# Side-chain changes in a nanobody against a tetratricopeptide repeat protein

This site on a tetratricopeptide repeat protein from Streptomycetaceae poses a mixed chemical problem. Its helices display acidic side chains beside hydrophobic ones, and covering them strips water from both kinds at once. All structures and binding outcomes here are computational predictions, and none is an experimental measurement.

Target sequence: MAAVQEAVEIRRALTKTNPDAHLPNLASALHNLSIDLGEMGRREEGLTAVREAVSHYRVLANANPHLFGPALQRSLDVTAWLEGLEP

Starting nanobody: EVQLVESGGGLVQAGGSLRLSCAASGRTSSLSAMGWFRQAPGKERTFVARISLRFGNTYYADSVKGRFTISRDNAKNTVYLQMNSLKPEDTAIYYCAARKSGAAVGEFAYWGQGTQVTVSS

In silico complex, binder last:
Amino acid sequence: MAAVQEAVEIRRALTKTNPDAHLPNLASALHNLSIDLGEMGRREEGLTAVREAVSHYRVLANANPHLFGPALQRSLDVTAWLEGLEP
Amino acid sequence: EVQLVESGGGLVQAGGSLRLSCAASGRTSSLSAMGWFRQAPGKERTFVARISLRFGNTYYADSVKGRFTISRDNAKNTVYLQMNSLKPEDTAIYYCAARKSGAAVGEFAYWGQGTQVTVSS
């Protein structure tokens, strides 16, 4: 968990300096973090992470739908799964 | 109860490849993840790779990223570790492990007996 959270923070910092180069990696890290959180039963933290991932994937998929559309859909599927968990 | 059985270990020259398999049996529906750990002689067991069983997302130790690929076959409750570009430093006993739903990310409850991988120079 700490390593996954640290990876998100590193990628967030990189994205601030060069968004085009690093936004896909940030979105991917948030997606993965959300699944780990959900599997641990930390539903609300998972939802926060995946909703951020979805917001980034919407931007990426708008620019390149073939490359990022599948990733957007996977994050939407995770969102639906987490919303179905009991609080 | 969950039982894990590894296979596919052996001796290989540096630069070569091996594929490990881990078959899970028993109450496998309670598992959230499966993964691989390794233990070199005289060293602590360390993480190699894991895969979430629901969504298939994967995680790798930095030392194997780009060379090893974890995958799964949910129809058979089997996970695989494809090990490419092997180095002598990869020599270890490789253990399959499984995590229960709700457990912490690093908390693996079930372990196999291990399979030896030896990489000669």
């Amino acid at each position: 968990m700490a390593a996954v959270q640290e990876a998100v923070e590193i990628r967030r910092a990189l994205t601030k300096t060069n968004p085009d180069a690093h936004l896909p990696n940030l979105a991917s890290a948030l997606h993965n973090l959300s699944i780990d959180l959900g599997e641990m039963g930390r539903r609300e933290e998972g939802l926060t992470a995946v909703r951020e991932a979805v917001s980034h994937y919407r931007v990426l998929a708008n620019a390149n739908p073939h490359l990022f559309g599948p990733a957007l859909q996977r994050s939407l599927d995770v969102t639906a799964w987490l919303e179905g968990l009991e609080p | 109860e969950v039982q894990l059985v590894e296979s596919g270990g052996g001796l290989v020259q540096a630069g070569g490849s091996l594929r490990l398999s881990c078959a899970a049996s028993g109450r496998t529906s309670s598992l959230s993840a499966m993964g691989w750990f390794r233990q070199a002689p005289g060293k602590e067991r360390t993480f190699v790779a894991r895969i979430s069983l629901r969504f298939g997302n994967t995680y790798y130790a930095d030392s194997v990223k780009g060379r090893f690929t974890i995958s799964r076959d949910n129809a058979k409750n089997t996970v695989y570790l494809q090990m490419n570009s092997l180095k002598p430093e990869d020599t270890a006993i490789y253990y399959c492990a499984a995590r229960k739903s709700g457990a912490a990310v690093g908390e693996f409850a079930y372990w196999g007996q291990g399979t030896q991988v030896t990489v000669s120079s």

Numbering is sequential along each chain rather than by an antibody scheme. Every change is made in the binder, on the best design so far, called the current lead. Initially this is the starting nanobody.

## 1. S29->F and G106->D

Neither S29 in CDR1 nor G106 in CDR3 is in steady contact with the target. Per the model, S29->F with G106->D probably leaves recognition of the target intact. The new side chains also make no lasting contact, which likely explains why added bulk and charge are tolerated. Neither change is kept.

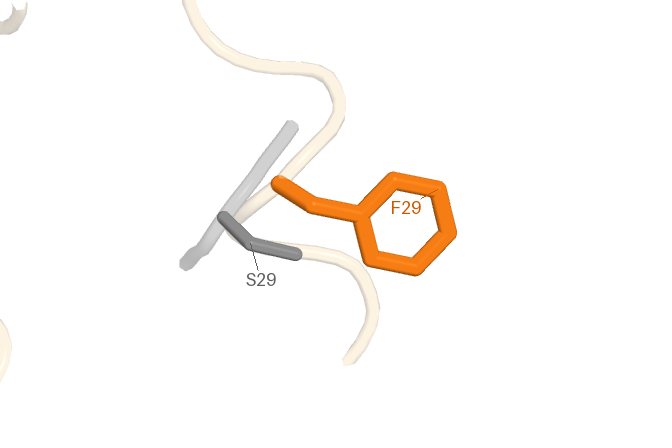
S29->F, with the old side chain gray and the new one orange; target residues, blue in the close-ups, are too distant to appear here. The close-ups each come from a single predicted structure, whose polar contacts are dashed; the discussion ignores those that don't recur across predictions.

## 2. N57->S and R99->G

N57->S shortens a CDR2 residue resting on target I35, while R99->G removes a CDR3 salt bridge to target E39. In this binder, the pair is predicted to reduce binding sharply. The variant cannot be placed reliably on the target and is dropped. Loss of the charge pair is a plausible cause, although the two effects cannot be separated.

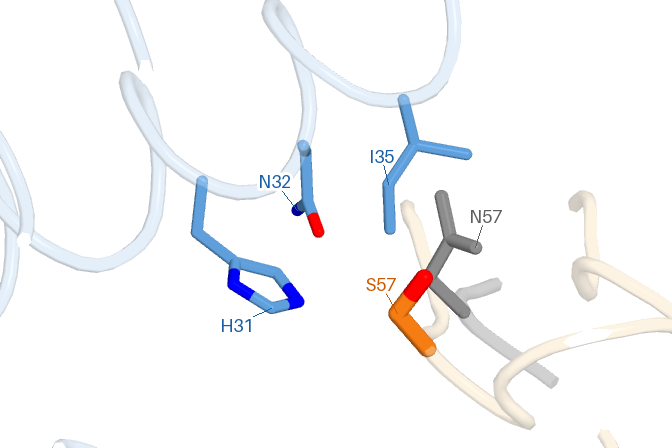
N57->S beside target H31, N32 and I35.

## 3. S32->A and A103->S

The binder is altered by S32->A, in a CDR1 residue lying against target E39, and A103->S, in a CDR3 residue grazing target E39 and M40. Its predicted grip stays about as it was. Both replacements retain the old contacts, suggesting that the hydroxyl of binder S32 is dispensable. The current lead stands.

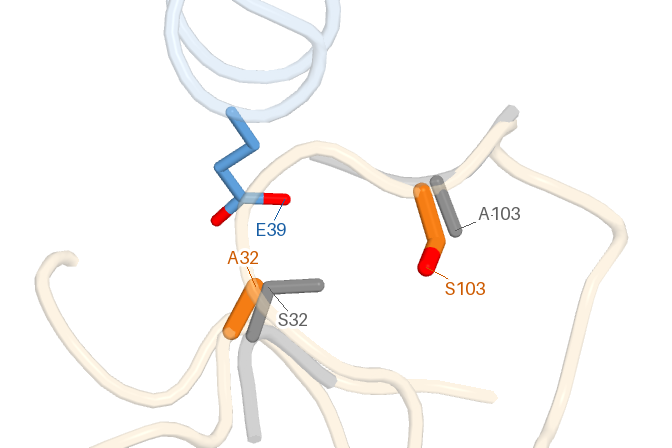
S32->A and A103->S with target E39.

## 4. M34->I and A104->R

M34->I affects a CDR1 residue with no stable target contact, and A104->R a CDR3 residue that brushes target M40. This mutant is expected to bind less avidly than the current lead and is set aside. Binder I34 still makes no steady contact and R104 only skims target M40, so the contacts do not explain the decline.

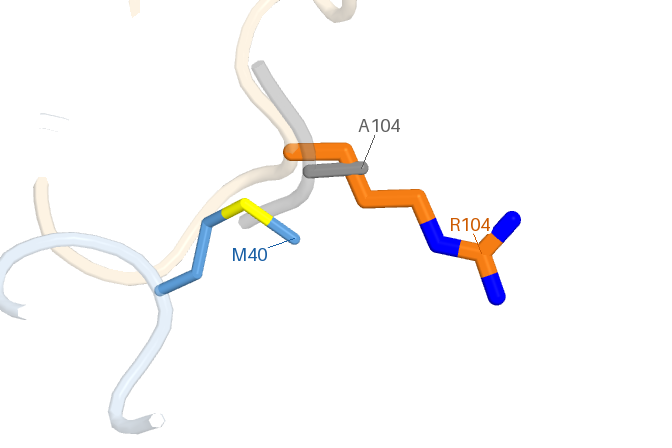
A104->R near target M40.

## 5. S32->H and R50->Y

S32->H enlarges a residue next to target E39, and R50->Y replaces the CDR2 arginine that forms a salt bridge with target D36. The prediction is that together they weaken binding greatly. No dependable binding mode emerges, and both are discarded. Tyrosine cannot supply the lost positive charge and histidine may crowd its surroundings, so either could be responsible.

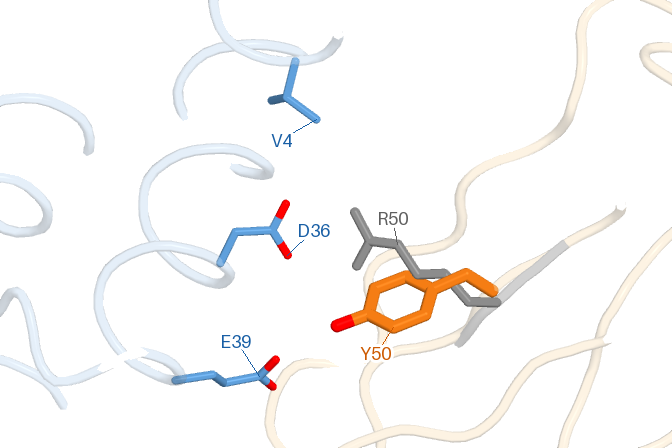
R50->Y, overlaid on the earlier design's pose, with target V4, D36 and E39.

## 6. R50->H and N57->Q

R50->H replaces the ionic partner of target D36, while N57->Q lengthens the amide side chain against target I35. These changes markedly reduce computed binding and are not retained. The binder's position becomes uncertain. Histidine is shorter than arginine and mostly neutral, so a lost salt bridge would fit both this round and round 5, though neither tests R50 alone.

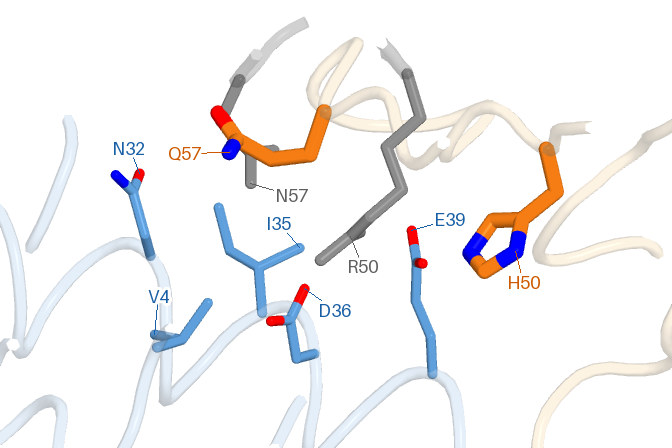
R50->H and N57->Q with target V4, N32, I35, D36 and E39.

## 7. R54->A and F55->Q

In CDR2, binder R54 leans on target W81, and binder F55 sits against target I35, V78 and W81. Per the model, R54->A with F55->Q probably impairs recognition severely. No well-defined complex is found, and the current lead stays. A methyl group and a polar amide presumably cover this hydrophobic patch poorly compared with a long side chain and an aromatic ring.

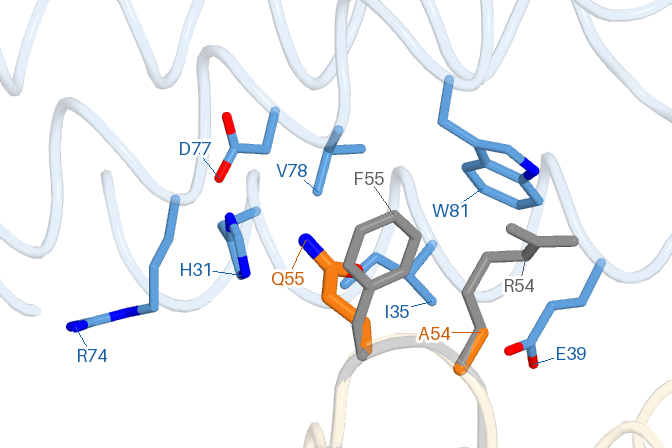
R54->A and F55->Q, overlaid on the earlier design's pose, with target H31, I35, E39, R74, D77, V78 and W81.

## 8. A103->E

The binder is altered by A103->E, at a position in only marginal contact with target E39 and M40. Its modelled grip loosens, and the change is rejected. The glutamate makes the same faint contacts. Because neutral serine is tolerated here in round 3, repulsion from target E39 is a reasonable inference, although size could also matter.

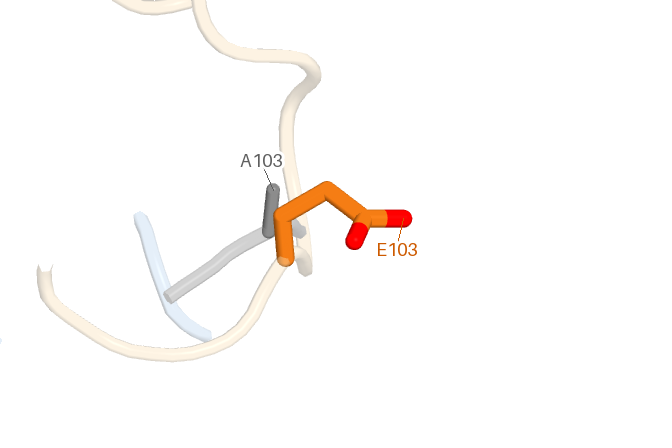
A103->E, with no target residue near enough to be drawn.

## 9. F55->L and R99->S

F55->L removes the ring that meets target I35, V78 and W81, and R99->S removes the charge paired with target E39. By prediction, the mutant should bind far less avidly than the current lead. It has no trustworthy docked arrangement and is abandoned. The result resembles round 2, which also sacrifices R99, but thinner hydrophobic coverage may contribute.

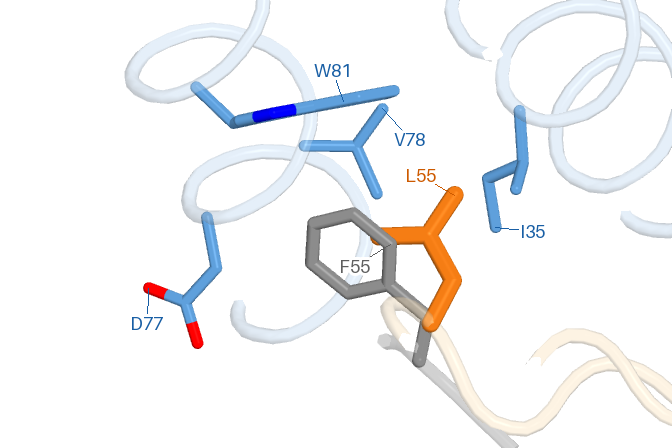
F55->L, overlaid on the earlier design's pose, with target I35, D77, V78 and W81.

## 10. S32->G

S32->G deletes the small side chain lying against target E39. The expectation is that this weakens binding, so serine stays. Glycine scarcely reaches the target glutamate. Since alanine preserves that contact in round 3, the position seems to benefit from at least one side-chain carbon, for packing or for restraining the loop.

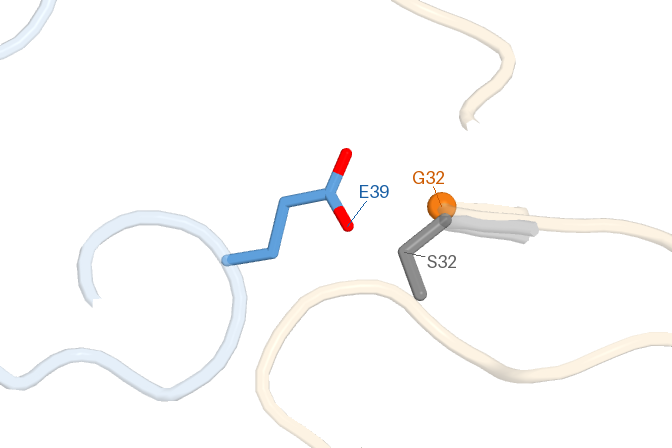
S32->G beside target E39.

## 11. V105->L

Binder V105, in CDR3, rests on target D36 and M40. Per the model, V105->L probably enhances recognition of the target. Leucine keeps both contacts and also reaches target M1. Its extra length likely improves nonpolar packing against the two methionines, and this variant becomes the current lead.

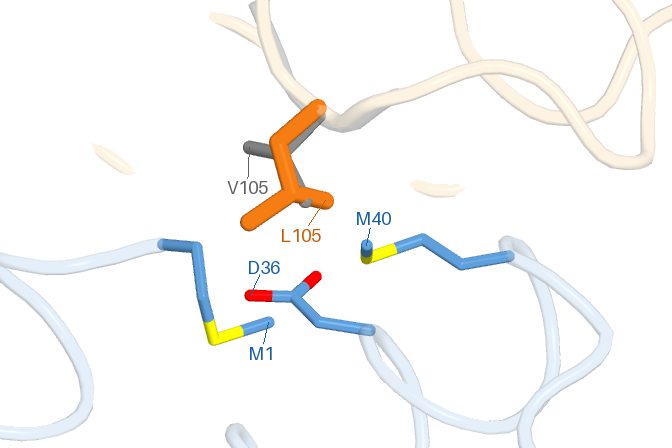
V105->L with target M1, D36 and M40.

## 12. S101->Y and G102->K

S101->Y enlarges a CDR3 residue that just brushes target E39. G102->K adds a side chain where binder and target share a backbone hydrogen bond, also at E39. In this binder, the pair boosts predicted binding, and both changes are carried forward.

Binder Y101 now lies against target E39, while K102 preserves the backbone bond. Tyrosine packing, a positive charge near an acidic surface, or both may account for the gain.

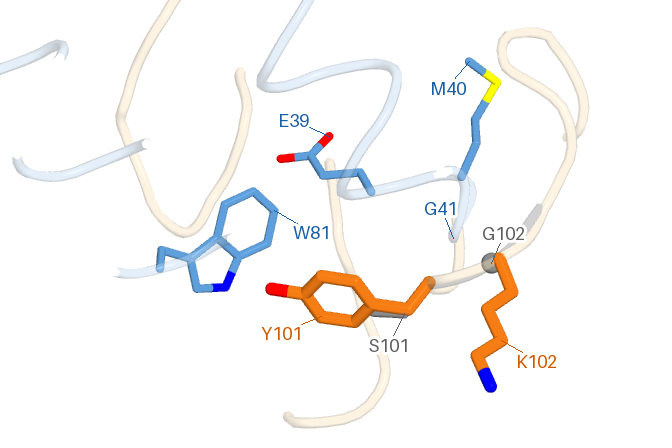
S101->Y and G102->K with target E39, M40, G41 and W81.

## 13. S32->T and R54->G

The binder is altered by S32->T, next to target E39, and R54->G, which removes a side chain resting on target W81. Its computed grip is greatly loosened. No pose can be assigned with confidence, and the pair is dropped. Uncovering the tryptophan or making CDR2 more flexible could explain this, but the round does not isolate either change.

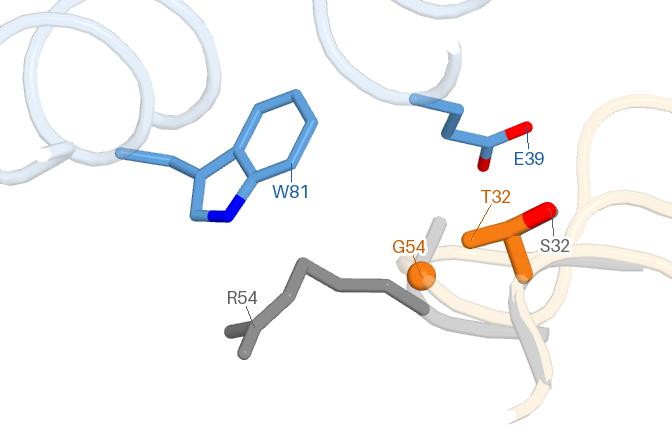
S32->T and R54->G, overlaid on the earlier design's pose, with target E39 and W81.

## 14. F55->L and L105->F

F55->L takes an aromatic ring away from target I35, V78 and W81, while L105->F introduces one where leucine meets target M1, D36 and M40. The mutant is predicted to bind much less avidly than the current lead and is not kept. Its placement is unresolved. Both positions remain hydrophobic, so shape probably matters at one or both.

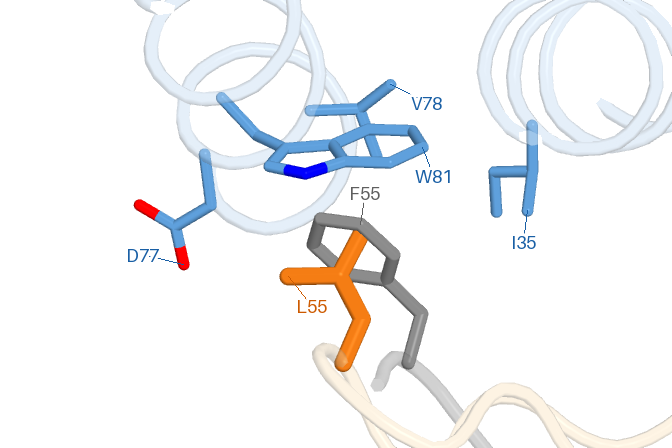
F55->L with target I35, D77, V78 and W81.

## 15. S52->D and R99->K

S52->D and R99->K alter two partners of target E39, a hydrogen bond from CDR2 and a salt bridge from CDR3. The calculation suggests that they weaken binding substantially, and neither is adopted.

The pose shifts. Binder K99 forms salt bridges with target D36 and E39, while binder D52 contacts target I35 and sits close to the like-charged E39. Binder Y59 loses its hydrogen bonds to target D36 and the backbone of target N32. New contacts, including a hydrogen bond from binder S32 to target E39, apparently do not compensate. Repulsion between carboxylates is a likely contributor, and lysine alone remains untested.

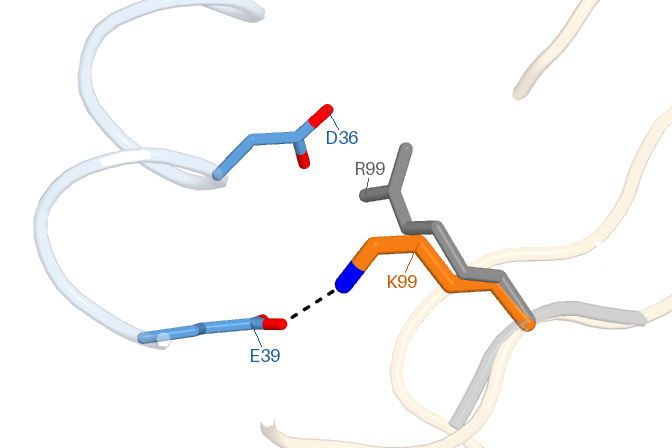
R99->K with target D36 and E39, the earlier binder overlaid on the variant's pose.

## 16. R99->V

Binder R99 is paired with target E39 in the current lead. Per the model, R99->V probably impairs recognition profoundly. The variant has no reliable bound orientation and is rejected. This single change isolates the importance of the arginine, most likely because a short, neutral side chain cannot replace its salt bridge. Rounds 2 and 9 fit that reading.

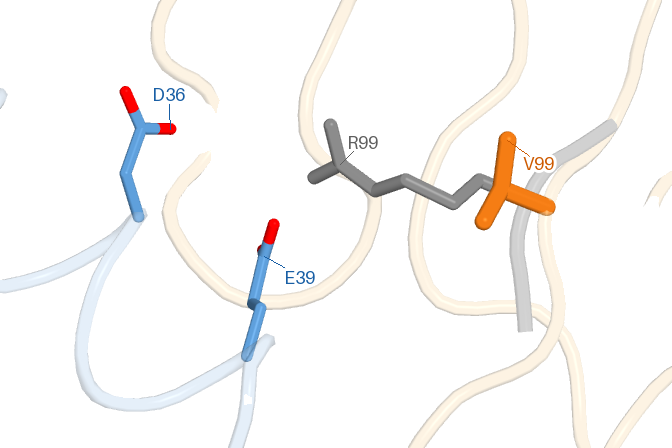
R99->V, overlaid on the earlier design's pose, with target D36 and E39.

## 17. S32->D and L105->A

S32->D puts an acid at a position adjoining target E39, and L105->A trims the side chain touching target M1, D36 and M40. Together they strongly reduce modelled binding, and the current lead stands.

The binder settles differently, with D32 hydrogen-bonded to target W81 and A105 against target E39. Binder R50 switches its salt bridge from target D36 to E39, and binder S52 loses its hydrogen bond to that glutamate. Charge repulsion and lost packing could each drive the rearrangement.

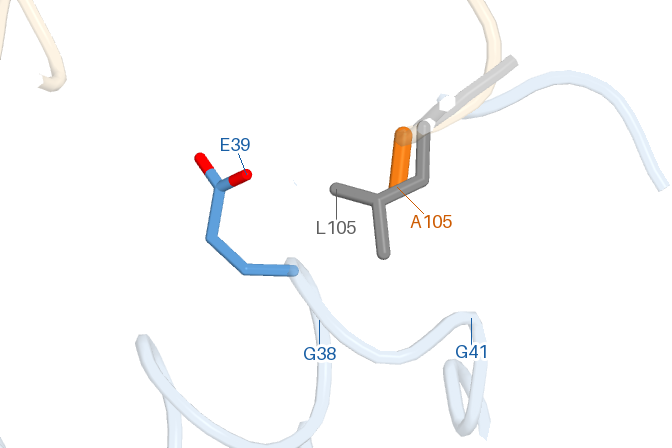
L105->A with target G38, E39 and G41, the earlier binder overlaid on the variant's pose.

## 18. S32->T and N57->I

The binder is altered by S32->T, beside target E39, and N57->I, against target I35. Its predicted grip tightens, and both changes are kept.

Binder T32 maintains its contact, and binder I57 touches target N32 as well as I35. Binder Y101 and K102 gain contacts with target G41 and M40, respectively, while binder Y59 loses its hydrogen bond to the backbone of target N32. Isoleucine plausibly suits the nonpolar I35 better than an amide does, but the credit cannot be divided. Threonine's acceptance here points to R54->G as the likelier liability in round 13.

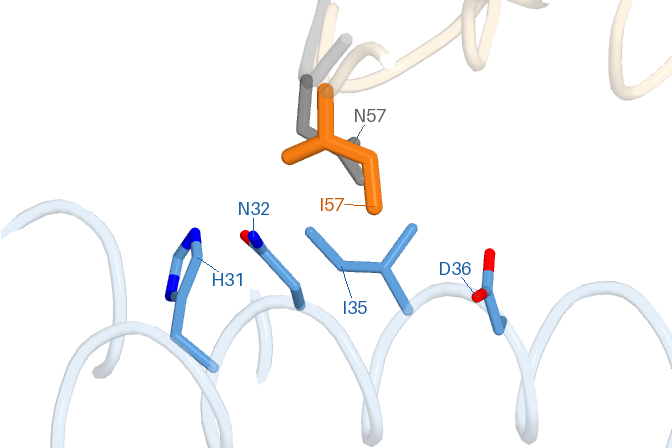
N57->I with target H31, N32, I35 and D36.

## What the predictions favor

The best design overall carries S32->T, N57->I, S101->Y, G102->K and V105->L. It is predicted to bind far better than the starting nanobody, with a confidently modelled interface.

Final sequence: EVQLVESGGGLVQAGGSLRLSCAASGRTSSLTAMGWFRQAPGKERTFVARISLRFGITYYADSVKGRFTISRDNAKNTVYLQMNSLKPEDTAIYYCAARKYKAALGEFAYWGQGTQVTVSS

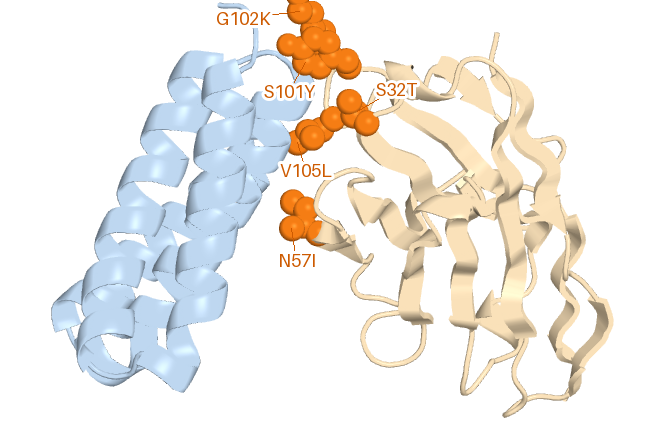
The final complex, with the target pale blue, the binder pale orange and side chains that differ from the start as orange spheres.

The predictions favor positive charges and hydrogen-bond donors facing the target's two acids. Target E39 is engaged by binder R99, S52 and the K102 backbone, and target D36 by binder R50 and Y59. Evidence is most direct for R99, since R50 and S52 change only in pairs and Y59 is never varied.

Around this polar center, they favor well-fitted packing: aromatic F55 on target I35, V78 and W81, the long R54 side chain on target W81, and leucine at binder position 105 against target M1 and M40. Binder position 32 suits a small, neutral residue such as serine, alanine or threonine. Binder I57 is supported only together with T32, and Y101 only together with K102.

They disfavor removing the salt-bridging arginines, shrinking the side chains over the hydrophobic patches, and glycine at binder position 32. Acids near target E39 also look best avoided, as seen directly at binder position 103 and suggested by paired changes at 32 and 52.